Target: UPF0250 protein PN36_04485, from bacteria

Target sequence: MNDEDIDLFDFPCEFSLKVMGKSADDFEVLIVKIVRRHCQDLGAVTTRSSKGGKYMSVTVAITAQSRIQLDALYTELSGHERVVMVL

Starting nanobody, numbered sequentially along the chain: EVQLVESGGGLVQAGGSLRLSCAASGSISNIYETGWYRQAPGKQRVVVASILVNGLISYSNSVKGRFTISRDNAKNTVYLQMNSLKPEDTAVYYCWLRTLRGDRYWGQGTQVTVSS

Predicted structure:
Amino acid sequence: MNDEDIDLFDFPCEFSLKVMGKSADDFEVLIVKIVRRHCQDLGAVTTRSSKGGKYMSVTVAITAQSRIQLDALYTELSGHERVVMVL
Amino acid sequence: EVQLVESGGGLVQAGGSLRLSCAASGSISNIYETGWYRQAPGKQRVVVASILVNGLISYSNSVKGRFTISRDNAKNTVYLQMNSLKPEDTAVYYCWLRTLRGDRYWGQGTQVTVSS
């Protein structure tokens, strides 16, 4: 009861997520494809390499429409074998 | 497998301040959301503040402008700075966290008592 979906966040809301993985030419495309399965309105997509070049990050701006949508997106990203971390 | 330990509660006069801490230990990975609830005597537990994995923060209307949630990811610790305390803020304060896998954890709670 006390830890049900009591949610302080109002939807729709602007949300920025950051996904890290090992550097690969197809990583940005992979992440954008996953995000598009959950969100039809993507904002800016920014890709950056780590200092050593071994890892890269993709930052995607979205408009989250519901807590269920946001939770599902993070679940898929965090469970993907190519994803090291999602923020 | 995760343990949450609150500290910083106590007795304070109205208008005063307290800072609560919640240290998380154990197999902590992929924290999705963390925050604070409180339960006043005879009332249901209600949300006070929460912070999402990307840093987005929200507060209940009753504490906006007076309370500040923050976290230190290196220490796996979340804080609640409570200023301008009122007798109505008297409650047991619980920290909680939710992992990306959906696991939820609660602390044991820390008593905050605000005297008039």
């Amino acid at each position: 009861m006390n830890d049900e979906d009591i949610d302080l966040f109002d939807f729709p809301c602007e949300f920025s997520l950051k996904v890290m993985g090992k550097s690969a030419d197809d990583f940005e495309v992979l992440i954008v494809k996953i995000v598009r399965r959950h969100c039809q309105d993507l904002g800016a997509v920014t890709t950056r390499s780590s200092k050593g070049g071994k890892y890269m990050s993709v930052t995607v701006a979205i408009t989250a429409q519901s807590r269920i949508q946001l939770d599902a997106l993070y679940t898929e990203l965090s469970g993907h074998e190519r994803v090291v971390m999602v923020l | 497998e995760v343990q949450l330990v609150e500290s910083g509660g106590g007795l304070v006069q109205a208008g005063g301040s307290l800072r609560l801490s919640c240290a998380a230990s154990g197999s902590i990975s992929n924290i999705y959301e963390t925050g604070w609830y409180r339960q006043a005597p005879g009332k249901q537990r209600v949300v006070v503040a929460s912070i999402l994995v990307n840093g987005l923060i929200s507060y209940s209307n009753s504490v906006k402008g007076r309370f500040t949630i923050s976290r230190d990811n290196a220490k796996n610790t979340v804080y609640l700075q409570m200023n301008s305390l009122k007798p109505e803020d008297t409650a047991v304060y619980y920290c909680w966290l939710r992992t990306l896998r959906g696991d939820r954890y609660w602390g044991q709670g820390t008593q905050v008592t605000v005297s008039s």

All structures and binding outcomes here are computed predictions, not measurements.

## Candidate 1

In which direction do the nanobody mutations L56I and Y59M move binding?

Prediction: Downward. Binding deteriorates.

In the parent, the starting nanobody, CDR2 residue L56 rests against target F9 and F15, while Y59 grazes target L8. Both replacements are hydrophobic, but the candidate has no reliable placement on the target, so contacts cannot explain the loss.

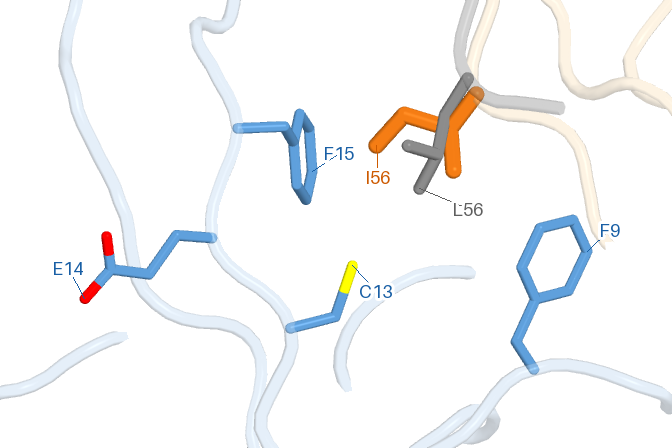
L56I beside target F9, C13, E14 and F15, with the old side chain gray, the new one orange and target residues blue. Here and below, any dashes link polar atoms that lie close in one sampled model; the text follows the consensus of the predictions, so the two can differ.

## Candidate 2

Do I57T and R104D help or hurt?

Prediction: They hurt.

CDR3 residue R104 forms a salt bridge with target D5, whereas D104 makes no lasting contact, plausibly because two acids repel. CDR2 position 57 skims target F9 either way. The nanobody also shifts: its L52 and L56 leave target F15, and its N54 loses a hydrogen bond to the backbone of target S16.

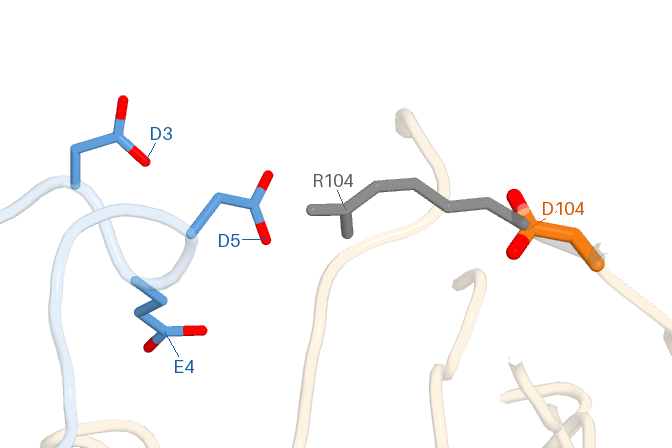
R104D near target D3, E4 and D5.

## Candidate 3

How do Y32D and Y59D change affinity?

Prediction: They probably lower it greatly.

CDR1 residue Y32 hydrogen-bonds to target D71 and lies against both it and Y74. Aspartate would remove the ring and bring negative charge toward an acid. Y59D adds another charge near target L8. Either could contribute, though the candidate's position is uncertain.

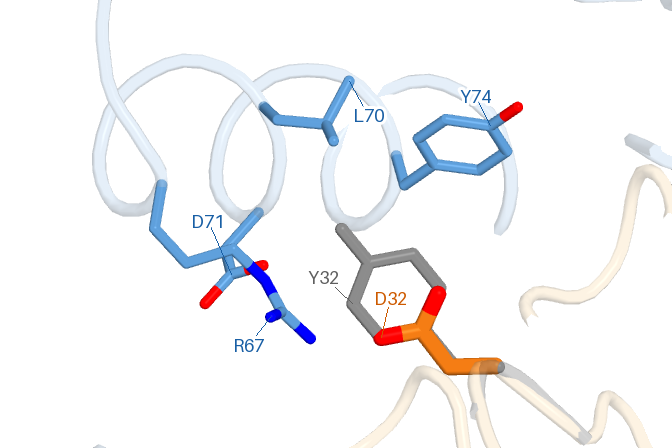
Y32D, laid onto the parent's pose, with target R67, L70, D71 and Y74.

## Candidate 4

Do S50W, V53T and I57E strengthen binding?

Prediction: No, binding gets much weaker.

All three sit in CDR2. V53 touches target Y74 and L87, a hydrophobic surface that may suit threonine less well. S50 and I57 only brush target F9, where tryptophan adds bulk and glutamate adds charge. No dependable complex emerges to separate these effects.

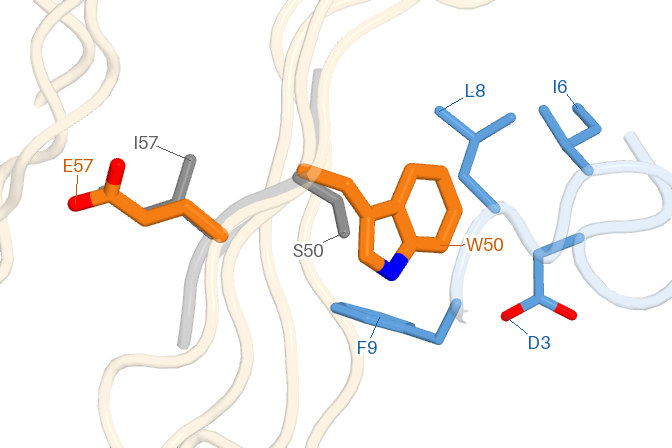
S50W and I57E near target D3, I6, L8 and F9.

## Candidate 5

Which way does binding move with L100S and R104N?

Prediction: Downward. Binding worsens.

CDR3 residue L100 leans on Y74 and S78 of a target helix. Serine offers less nonpolar surface, and neutral N104 cannot keep the salt bridge to target D5. Both losses may matter, but the new arrangement is unresolved.

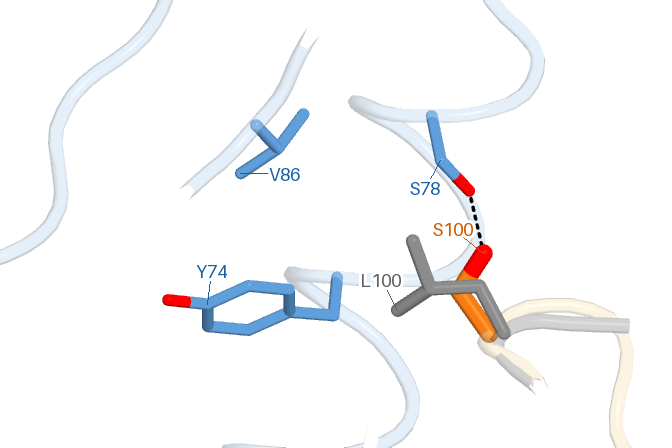
L100S beside target Y74, S78 and V86.

## Candidate 6

Do Y32F, L52E and I57T help or hurt?

Prediction: They hurt badly.

F32 lacks the hydroxyl that bonds to target D71. In CDR2, L52 sits against target F9 and F15, where burying glutamate would likely be costly. Position 57 is peripheral. The model cannot place this candidate with confidence, so these reasons are tentative.

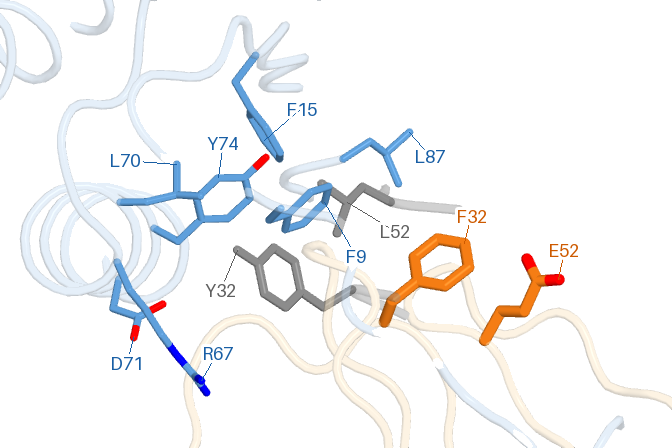
Y32F and L52E among target F9, F15, R67, L70, D71 and Y74.

## Candidate 7

What do S50R, I57T and S58G do to affinity?

Prediction: They probably raise it.

Where S50 hardly reached target L8 and F9, R50 lies along both, despite approaching the positive target R67. G58 gives up serine's close fit there and its hydrogen bond to the L8 backbone, while T57 stays marginal. Nanobody V47, L52 and N54 also lose contacts with target I6, F15 and S16, respectively.

Arginine's long nonpolar stem may outweigh these losses, but no mutation is tested alone. This candidate becomes the parent.

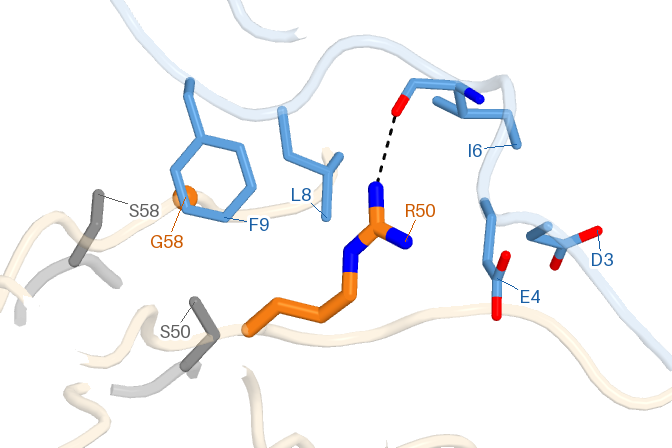
S50R and S58G near target I6, L8 and F9.

## Candidate 8

Do L52I and Y59M strengthen binding?

Prediction: Yes, binding gets stronger.

The parent's L52 touches target F9. I52 keeps that contact and reaches target R67 and L70, suggesting that its branching fits better between the target's loop and helix. M59, like tyrosine, only grazes target L8. Both mutations carry forward into the new parent.

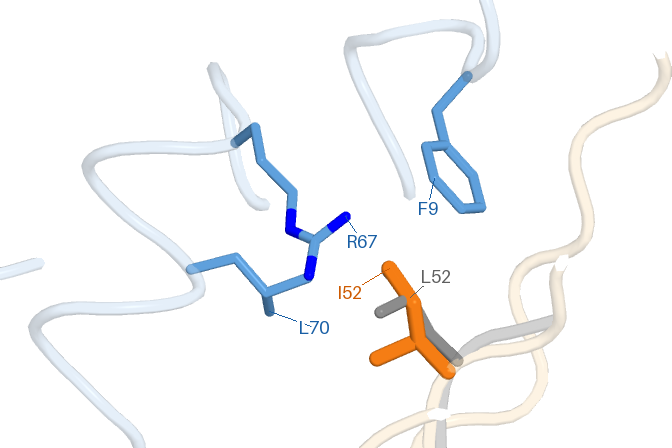
L52I with target F9, R67 and L70.

## Candidate 9

In which direction do R50K, I52N and R98T move binding?

Prediction: Sharply downward.

K50 keeps the charge but changes the shape lying over target L8 and F9. N52 puts a polar amide where isoleucine met target F9 and L70. In CDR3, T98 cannot reproduce arginine's salt bridge to target D71. With no trustworthy pose, the cause remains open.

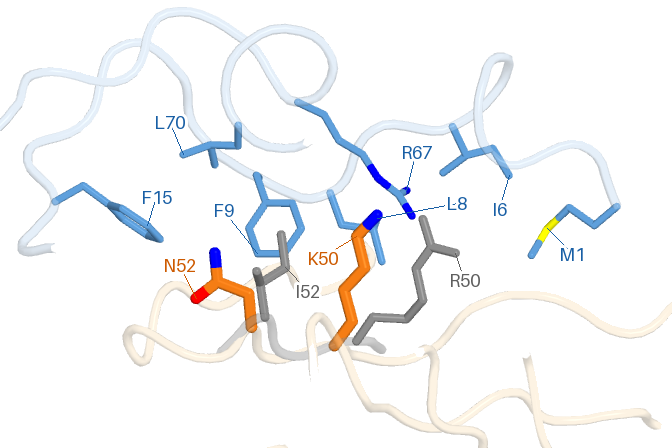
R50K and I52N near target L8, F9, F15, R67 and L70.

## Candidate 10

Do Y32W and R50S help or hurt?

Prediction: They hurt considerably.

Tryptophan is aromatic but larger than Y32, and lacks its hydroxyl for target D71. Returning to S50 removes the long side chain covering target L8 and F9, now without S58 to share that job. Both are plausible costs, although the docking is unreliable.

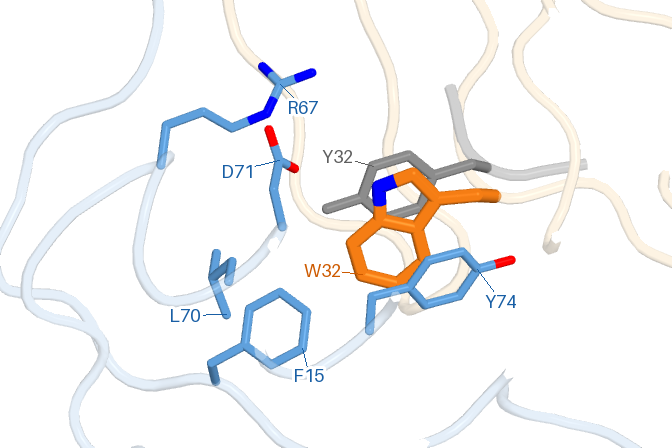
Y32W beside target F15, R67, L70, D71 and Y74.

## Candidate 11

How do Y32H and E33D change affinity?

Prediction: They probably lower it a great deal.

In CDR1, Y32 bonds to target D71 and E33 forms a salt bridge with target R67. Both replacements are shorter and may fall short of these partners. The candidate finds no convincing position in which to check this.

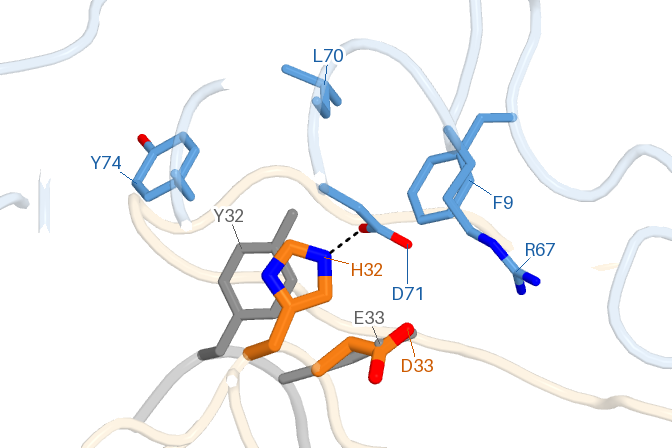
Y32H and E33D facing target R67, L70, D71 and Y74.

## Candidate 12

Do T57A, R98T and L100N strengthen binding?

Prediction: No, it becomes far weaker.

T98 loses the salt bridge to target D71 and makes no stable contact. N100 still meets target S78 but lets go of Y74. A57 remains at the fringe of target L8 and F9. The two CDR3 losses are the likelier cause, even though removing R98 relieves a like-charge approach to target R67.

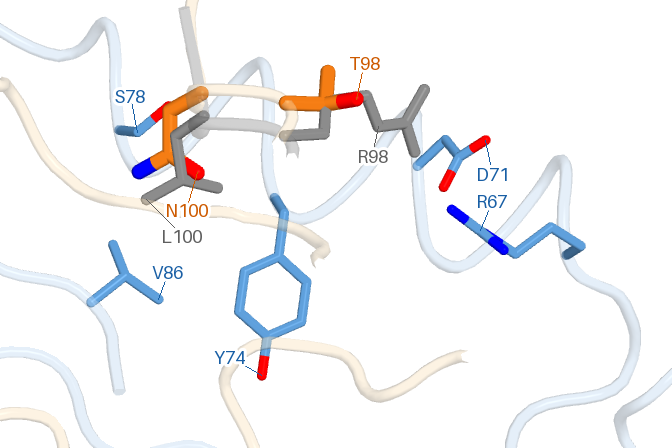
L100N and R98T with target R67, D71, Y74, S78 and V86.

## Candidate 13

Which way does binding move with I52Y and N54D?

Prediction: Steeply downward.

Tyrosine may be too large for the space I52 fills among target F9, R67 and L70. N54D places a charge where CDR2 touches the ring of target F15. The modelled complex is too uncertain to confirm either idea.

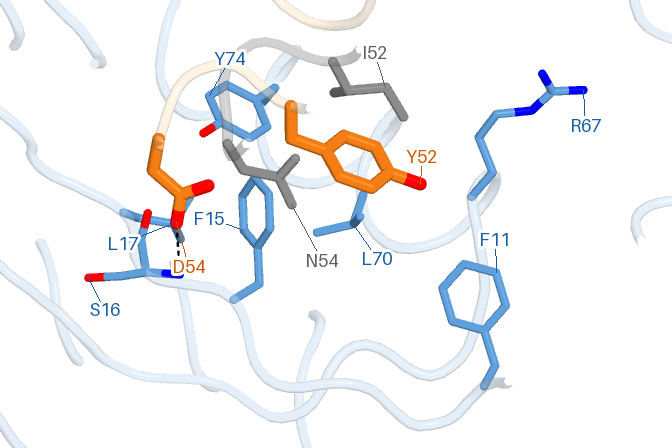
I52Y and N54D near target F15, S16, R67, L70 and Y74.

## Candidate 14

Do E33R and R98L help or hurt?

Prediction: They hurt severely.

The parent pairs its E33 with target R67 and its R98 with target D71. R33 would face a like charge, and L98 has no charge to offer. Losing these complementary pairs is a reasonable explanation, though no firm pose results.

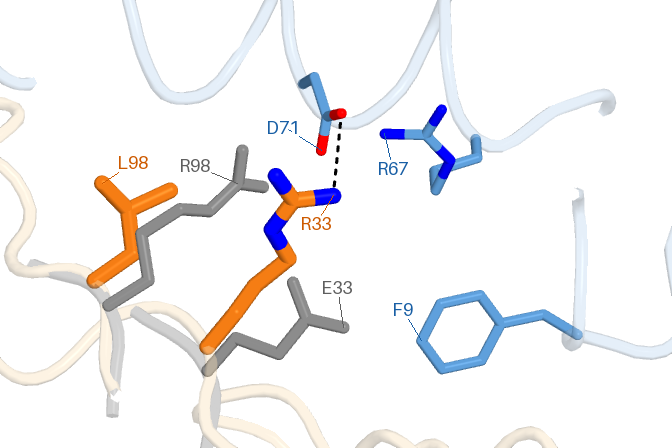
E33R and R98L with target F9, R67 and D71.

## Candidate 15

What do Y32H and L56G do to affinity?

Prediction: They probably reduce it sharply.

Histidine again replaces the tyrosine at target D71 and Y74. Glycine removes the side chain that rests on target F9, F11 and C13, and may loosen CDR2. The candidate's placement is doubtful, and the two effects cannot be separated.

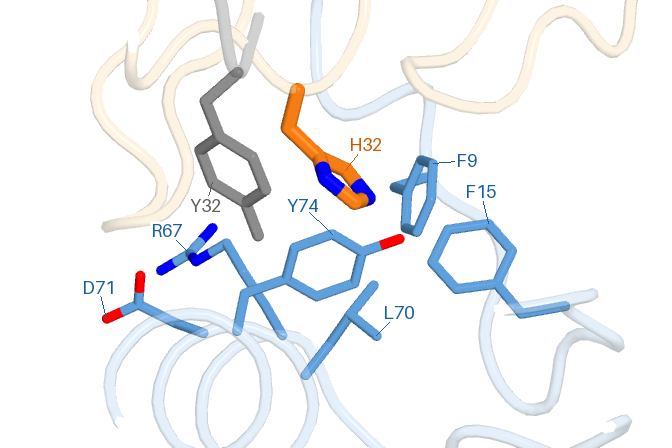
Y32H beside target R67, L70, D71 and Y74.

## Candidate 16

Do L56I and L100M strengthen binding?

Prediction: Yes, they strengthen it.

I56 keeps target F9 and C13 while trading F11 for F15. M100 keeps target Y74 and S78 and extends to V86, as a longer, flexible side chain can. Both mutations are retained.

L56I and Y59M together lowered predicted binding in candidate 1, yet both are present here, so their value appears to depend on the surrounding sequence.

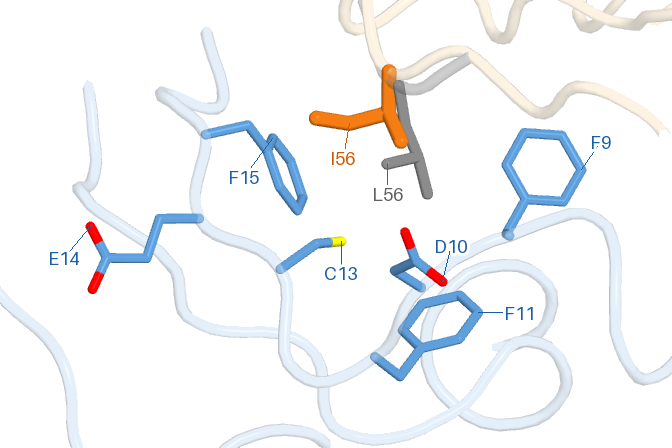
L56I with target F9, F11, C13 and F15.

## What the predictions favor

Candidate 16 is the best design overall, with a confidently modelled interface and far better predicted binding than the start. It carries S50R, L52I, L56I, I57T, S58G, Y59M and L100M.

Final sequence: EVQLVESGGGLVQAGGSLRLSCAASGSISNIYETGWYRQAPGKQRVVVARIIVNGITGMSNSVKGRFTISRDNAKNTVYLQMNSLKPEDTAVYYCWLRTMRGDRYWGQGTQVTVSS

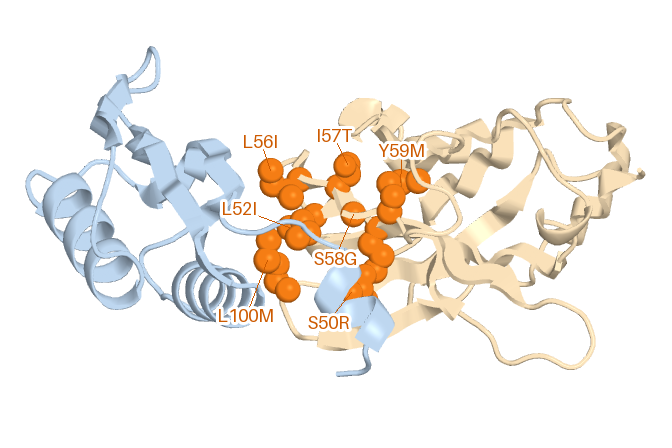
The final complex, with the target pale blue, the nanobody pale orange and side chains that differ from the start as orange spheres.

Because mutations always came in groups, preferences at single positions are inferences.

Around target L8, F9, C13, F15 and L70, the predictions favor medium-sized hydrophobic side chains such as the nanobody's I52 and I56, with neutral N54 alongside. Its R50 covers target L8 and F9 and, in the final model, forms a salt bridge with D5. Its M59 makes a backbone hydrogen bond to target L8, and framework V47 touches target E4 and L8.

At the target's R67 and D71, the predictions favor opposite charges with enough reach, supplied by nanobody E33 and R98. They also favor tyrosine at nanobody position 32, which offers a hydroxyl to target D71 and a ring to Y74. Nonpolar V53 and M100 on the nanobody extend coverage from target Y74 to S78, V86 and L87.

The predictions argue against replacing the nanobody's Y32, disrupting the E33 and R98 salt bridges, putting polar or bulky residues at 52, stripping the side chain from 56, or placing small polar residues at 100.